The target is the transcriptional regulator MraZ from Nitrospirota: MLGSDPWPLWRKNIMFAGQYHCKLDEKGRFIFPTPLREQVEGDRVIFVKGQDLPLSAYSVQEWEKVLARVKESFDEDQSRLFMHYVVAEAASSEIDKTGRVLIPGRLRKVIPLEDDLEIVVVGMFHRLEIWNPSEWRRYLMQHDEQLEENLGKMLDLL

The starting design is a 65-residue minibinder: SEERIRQIELVMAKLLEAIQAFYAQEERLEAAPGGDKAELQRTRRQREQAEYQYVLFQAKAIRLQ

Predicted starting complex, target first:
């Protein structure tokens, strides 16, 4: 009766994980990956563009936590700026019965889409990040050497 | 390459443990009366860095498969 396996416990706390190559249709919809869908209560996803971050998506539950933390952590002036620059630009979409979700057109424009209309949806625990595939690949390549060094250092400490 | 994948998975497990610990610490700091806002923000940055490292290692493991 040993409850010492940390792997099952950590999976219960992960909202979004994995990397999924998707295609947008002509209307800007993609099939929401099933493993990610399982982490979303209800049918709605909140798209948000933050400064210096790729387009992001939240479940309603996680978005409400973000809003609550802003209200509790920021003074009135900081909260007003967050509302004007982040919340005002956020948009919700529903995952339809065929499993598709629309990235609203004004937010879709921040993704430098190529003619193949491909995106990479990256699970980042409490949110999704929506990437152009070439930019995602470039990001991974830029960090690969440092990642190898970090791997070696972390293995040495084990 | 199977050895490299196993090594990456070990480090990913340690990163998940750290991420969970950071979330627990953030909850304690958020609940504390007169809580230390600077420590909360530092803890959030550490968690986010660990999350990005986890994602990068996962991408590397997938590429090696």
């Amino acid at each position: 009766m040993l409850g010492s396996d940390p792997w099952p416990l950590w999976r219960k706390n992960i909202m979004f994980a994995g990397q999924y190559h998707c295609k947008l249709d002509e209307k800007g919809r993609f099939i929401f990956p099933t493993p990610l869908r399982e982490q979303v209560e209800g049918d709605r996803v909140i798209f948000v563009k933050g400064q210096d971050l790729p387009l992001s998506a939240y479940s309603v539950q996680e978005w409400e936590k973000v809003l609550a933390r802003v209200k509790e952590s920021f003074d009135e002036d900081q909260s007003r700026l967050f509302m004007h620059y982040v919340v005002a630009e956020a948009a919700s979409s529903e995952i339809d019965k065929t499993g598709r979700v629309l990235i609203p057109g004004r937010l879709r424009k921040v993704i430098p889409l190529e003619d193949d209309l491909e995106i990479v949806v990256v699970g980042m625990f409490h949110r999704l990040e929506i990437w152009n595939p070439s930019e995602w690949r470039r990001y991974l390549m830029q960090h690969d050497e440092q990642l190898e060094e970090n791997l070696g250092k972390m293995l040495d400490l084990l | 390459s199977e050895e490299r994948i196993r090594q990456i998975e070990l480090v990913m497990a340690k990163l998940l443990e750290a991420i969970q610990a950071f979330y627990a610490q953030e909850e304690r700091l958020e609940a504390a009366p007169g809580g230390d806002k600077a420590e909360l923000q530092r803890t959030r940055r550490q968690r986010e860095q660990a999350e990005y490292q986890y994602v990068l290692f996962q991408a590397k493991a997938i590429r090696l498969q």

The binder's two helices lie against a largely hydrophobic site. It includes a helical stretch of the target from Y139 to L155, with acidic D144 and E148 among its leucines, strand residues Q19 and M124, and loop residues G18, F125 and H126. All structures here, and all verdicts on binding, are computed rather than measured. Each design changes the binder in the incumbent, the best design so far.

Problem: In which direction do E to D at position 51 and Q to V at position 53 push predicted binding?

Solution: Downward. In the second helix, D51 still rests on the target's F125, but valine cannot make Q53's hydrogen bond to the target's N150 and only grazes L147. The binder's Y23 and Q58 also lose hydrogen bonds, so the cost may be spread out.

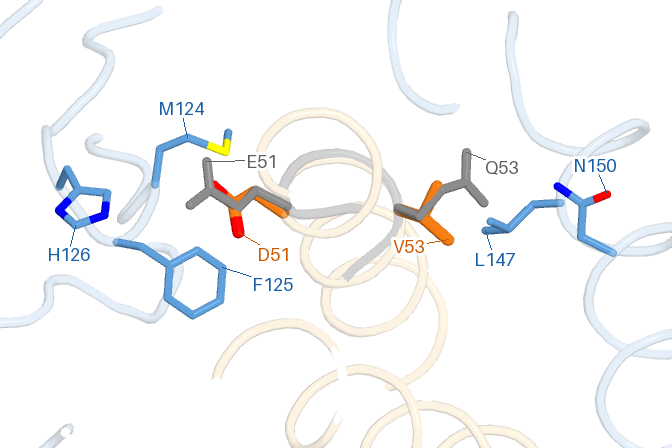
Position 51 as D and 53 as V near target F125 and N150, with old side chains gray, new ones orange and target residues blue. Throughout, dashed lines are the polar contacts of just the one model drawn; the description keeps to bonds found in a majority of the models.

Problem: Say whether E to D at position 51 with L to K at position 56 raises predicted binding.

Solution: It doesn't; it lowers it sharply. D51 keeps its contact with F125. L56 sits against the target's Y139, H143 and L147, whereas lysine loses H143 and brings a charge to an oily patch, a likely penalty. Hydrogen bonds from the binder's Q53 and Q58 also disappear.

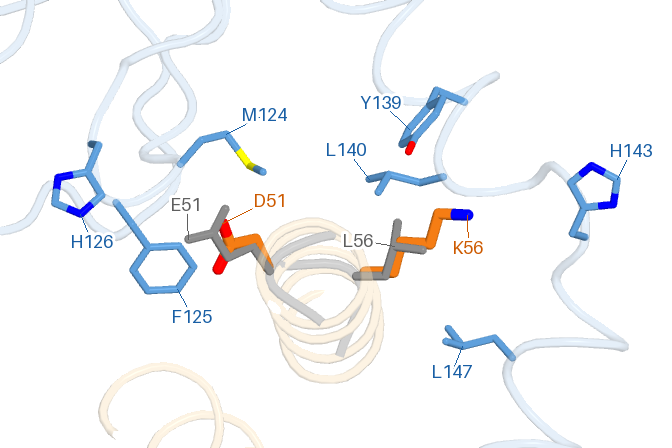
Position 56 as K and 51 as D, with target F125, Y139, H143 and L147.

Problem: Could you check whether Q to E at position 58 with A to G at position 59 makes a better predicted binder?

Solution: Yes, it does. Q58 hydrogen-bonds to the backbone of the target's G18, while E58 lies against G18 and Q19 and hydrogen-bonds to Q19. Glycine gives up most of A59's contact with the target's L140, but the binder's I62 now reaches Q19. A closer fit there may explain the gain. This design becomes the incumbent.

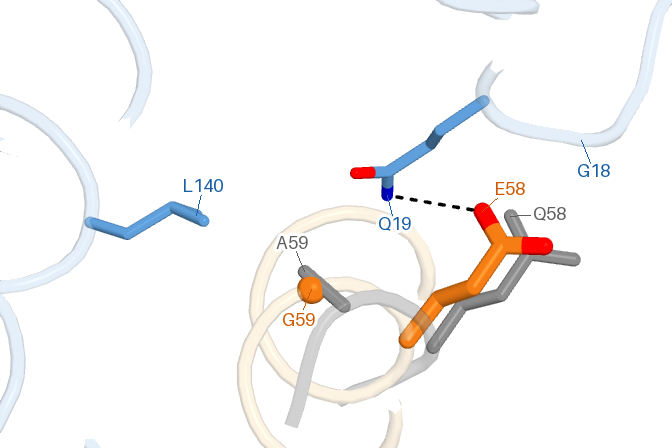
Position 58 as E and 59 as G, with target G18, Q19 and L140.

Problem: With Q to E at position 49 and E to Q at position 51, is the design expected to bind more tightly than the incumbent?

Solution: No, predicted binding is essentially unchanged, and the incumbent stays. Position 49 has no lasting target contact either way. Q51 rests on F125 as E51 does, suggesting that this contact needs no charge.

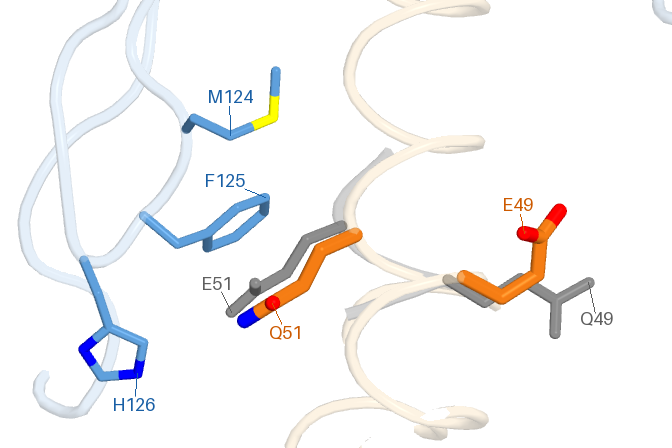
Position 51 as Q and 49 as E, with target M124, F125 and H126.

Problem: Which way do R to K at position 4 and Q to L at position 20 move predicted binding?

Solution: Nowhere; it stays about level, and neither change is kept. In the first helix, K4 preserves the salt bridge to the target's E148 but loses arginine's contact with L151. Position 20 trades the target's P8 for W10.

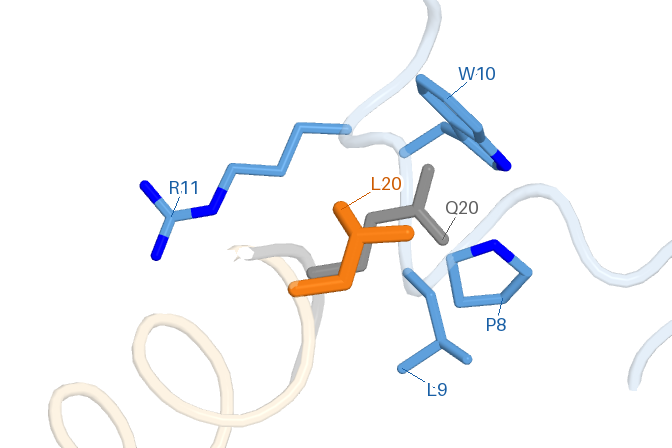
Position 20 as L, with target P8 and W10.

Problem: Say whether F to L at position 57 with K to P at position 60 improves predicted binding.

Solution: It doesn't; it falls steeply, and no reliable bound structure emerges. In the incumbent, F57 covers the target's L147, N150 and L151, and K60 forms salt bridges to D144 and E148. Proline removes that charge and probably disrupts the helix, while leucine offers less surface.

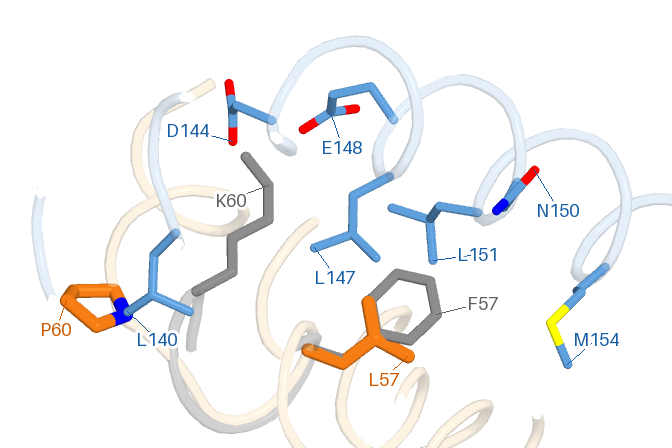
Position 60 as P and 57 as L, laid onto the earlier pose beside target D144, L147, E148 and L151.

Problem: Is the design with V to M at position 55 and F to M at position 57 a better predicted binder than the incumbent?

Solution: No, it is a much poorer one. Yet M55 keeps the backbone hydrogen bond to the target's Q19 and still meets M124 and W136, and M57 keeps F57's partners. The binder's E58 and K60 lose some packing, which hardly explains so large a drop. Flexible methionines may fit less snugly.

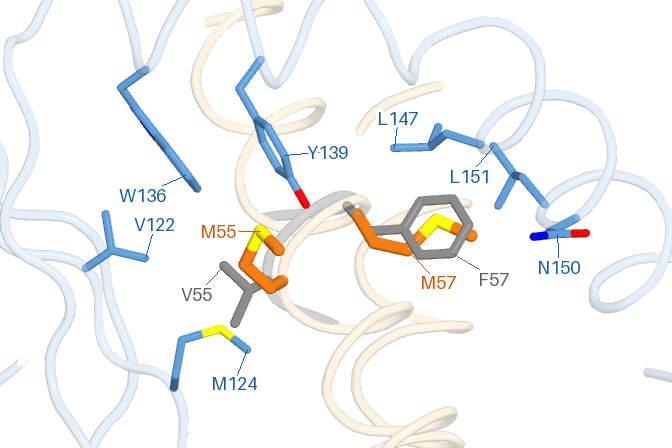
Positions 55 and 57 as M, with target M124, W136, L147 and L151.

Problem: Do Y to E at position 52 and E to Q at position 58 tighten predicted binding?

Solution: No, it is about the same, so the incumbent stands. E52 keeps the hydrogen bond to the target's Y139 without tyrosine's packing on M124 and Y139. Q58 still hydrogen-bonds to Q19, so a negative charge seems optional there.

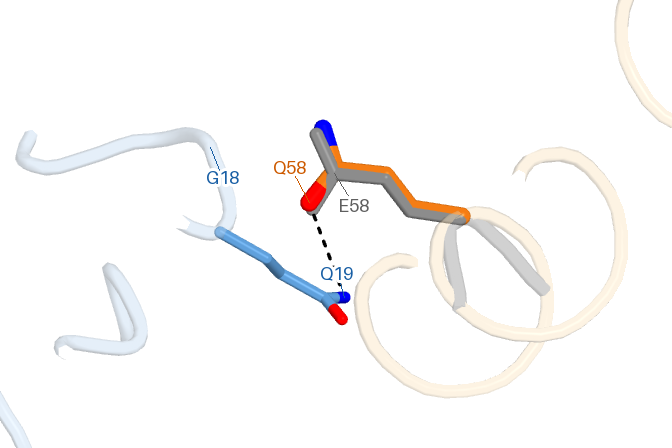
Position 58 as Q, with target G18 and Q19.

Problem: In which direction do L to M at position 15 and E to V at position 51 push predicted binding?

Solution: Far downward, with no dependable placement on the target. In the incumbent, L15 meets the target's M154 and E51 lies along F125. Methionine is more flexible than leucine, and valine is short and less suited to a helix; either could be responsible.

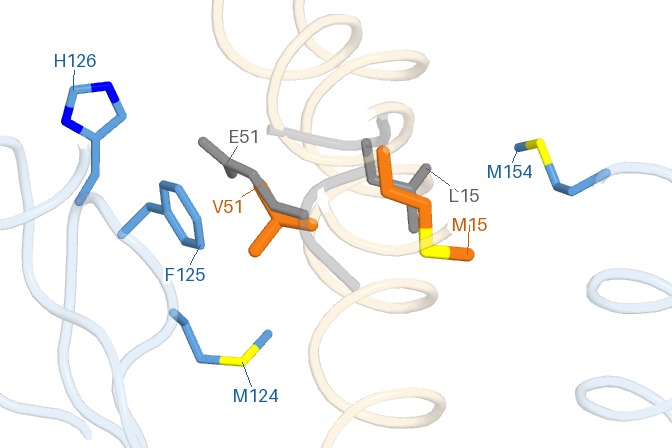
Position 51 as V and 15 as M, with target F125 and M154.

Problem: Say whether R to D at position 47 with E to N at position 58 raises predicted binding.

Solution: It doesn't; it lowers it greatly, and the binder's placement becomes uncertain. The binder's R47 lies near the target's R69, so an acid there should ease repulsion, but no net benefit appears. Asparagine may be too short to reproduce E58's contacts with G18 and Q19.

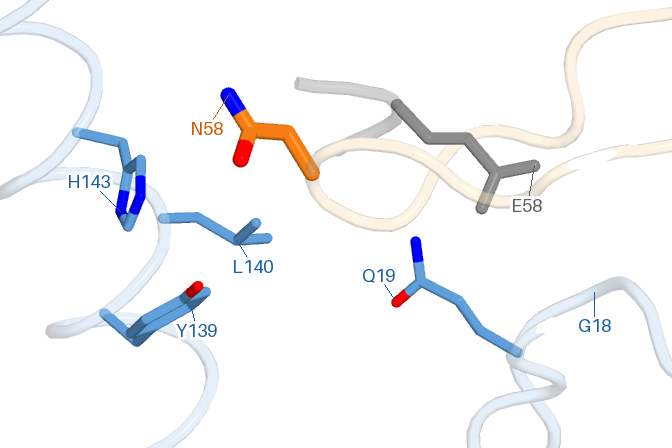
Position 58 as N, with target G18 and Q19.

Problem: Please check this one: do Q to E at position 7 and E to G at position 58 give a better predicted binder?

Solution: No, a poorer one. E7 rests on the target's L155 just as Q7 does. G58 loses the hydrogen bond to Q19 and scarcely reaches that residue, which seems the likelier cause.

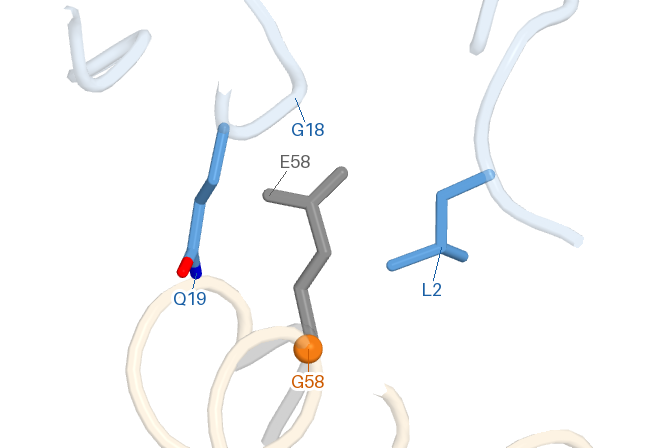
Position 58 as G, with target G18 and Q19.

Problem: With Q to I at position 7 and K to H at position 60, is the design expected to hold the target more tightly?

Solution: No; predicted binding is weaker. I7 adds the target's L151 to its contact with L155. Histidine, usually uncharged, turns K60's salt bridges with D144 and E148 into hydrogen bonds, a loss that may outweigh the extra packing.

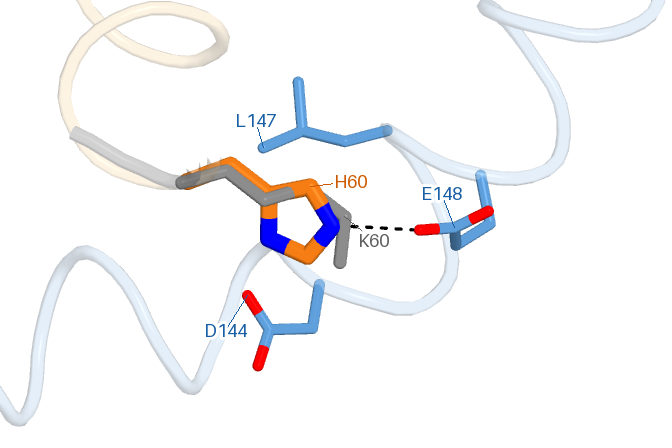
Position 60 as H, with target D144, L147 and E148.

Problem: Which way do L to M at position 15 and L to Y at position 40 move predicted binding?

Solution: Steeply downward, leaving no trustworthy model of the complex. The incumbent's L40 only brushes the target's E72, while L15 sits against M154. Both designs with M15 fare badly, which casts suspicion on it, though it is never tested alone.

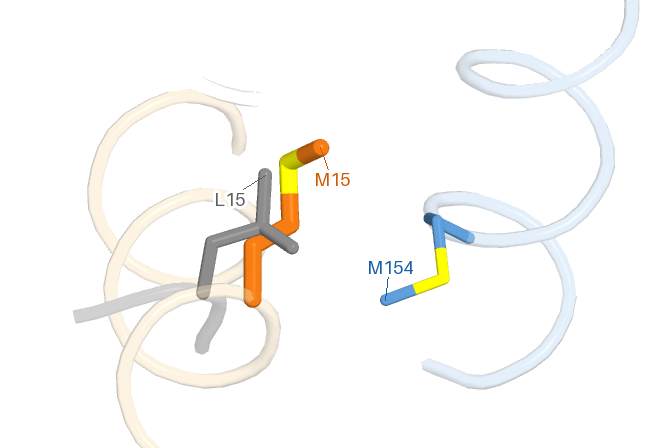
Position 15 as M, with target M154.

Problem: Say whether L to Y at position 56 with E to N at position 58 strengthens predicted binding.

Solution: It doesn't; it weakens it greatly, and the bound arrangement is unresolved. Tyrosine may crowd the space L56 fills among the target's Y139, H143 and L147. But N58 again appears in a large loss, so the blame cannot be assigned.

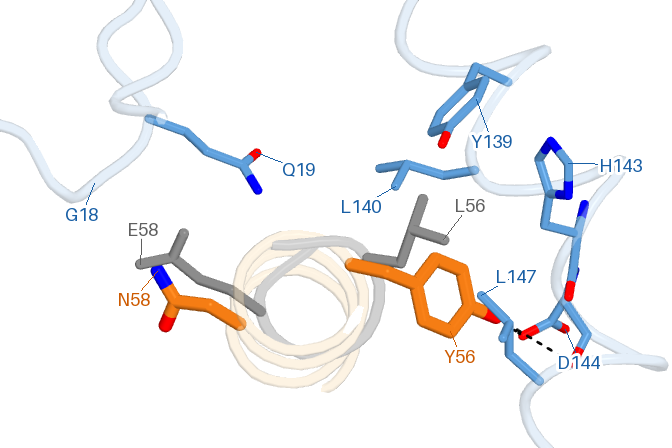
Position 56 as Y and 58 as N, with target Q19, Y139, H143 and L147.

Problem: Do L to V at position 56 and Q to V at position 65 make a better predicted binder than the incumbent?

Solution: No, a poorer one. Position 65, at the binder's tip, has no stable target contact either way. The shorter V56 gains the target's L140 but loses H143, and the binder's Q53 loses its hydrogen bond to N150. Leucine's size and shape seem to suit this patch best.

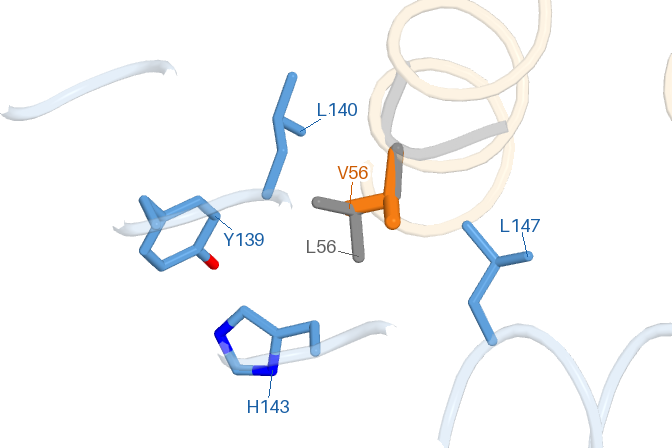
Position 56 as V, with target Y139, L140, H143 and L147.

Problem: With R to K at position 4 and Y to H at position 52, is the design expected to bind more tightly than the incumbent?

Solution: Yes, it is, and both changes are kept. K4 retains the salt bridge to the target's E148, and H52 the hydrogen bond to Y139. Both lose packing, so the contacts do not explain the gain. K4 earlier appeared in a level result, which hints at H52 without isolating it.

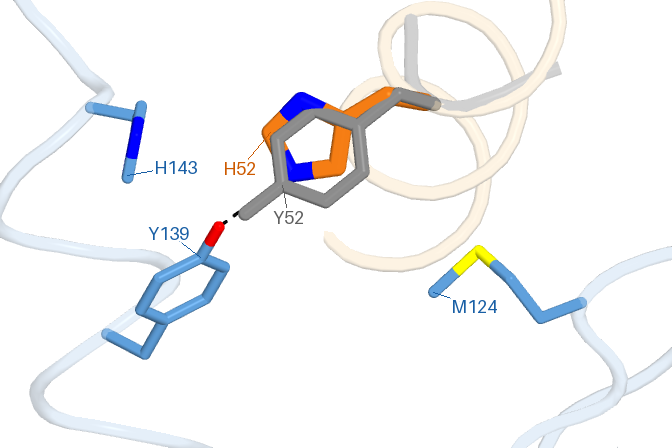
Position 52 as H, with target M124, Y139 and H143.

The best design overall carries K4, H52, E58 and G59, and is predicted to bind far better than the start: SEEKIRQIELVMAKLLEAIQAFYAQEERLEAAPGGDKAELQRTRRQREQAEHQYVLFEGKAIRLQ

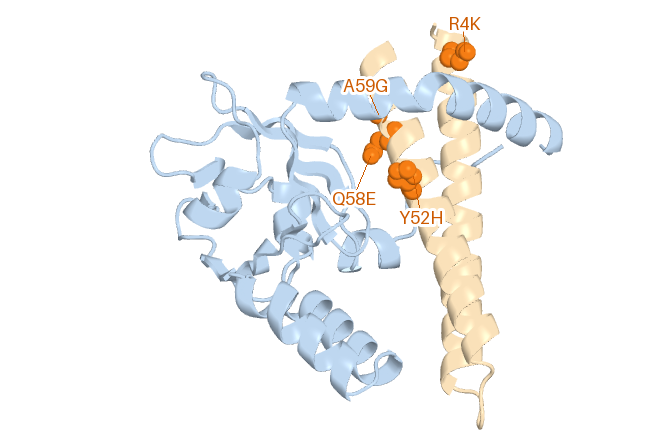
The final complex, with the target pale blue, the binder pale orange and the changed side chains as orange spheres.

The predictions favor a binder with well-fitted hydrophobic side chains: L15 against the target's M154, V55 against M124 and W136, L56 among Y139, H143 and L147, and F57 over L147 and L151. The binder's I8, V11, L16, I19 and Y54 extend this surface but are untested. Around it, the predictions favor positive charge at 4 and 60 facing the target's acidic E148 and D144, glutamate or glutamine at 51 and 58, and hydrogen-bonding side chains at 52 and 53, with histidine at 52 in the best design.

Since every change comes paired, the cautions are inferences. The predictions lean against methionine at 15, 55 or 57, shorter side chains at 51 or 58, valine at 53, a charged, bulkier or smaller residue at 56, and proline or histidine at 60.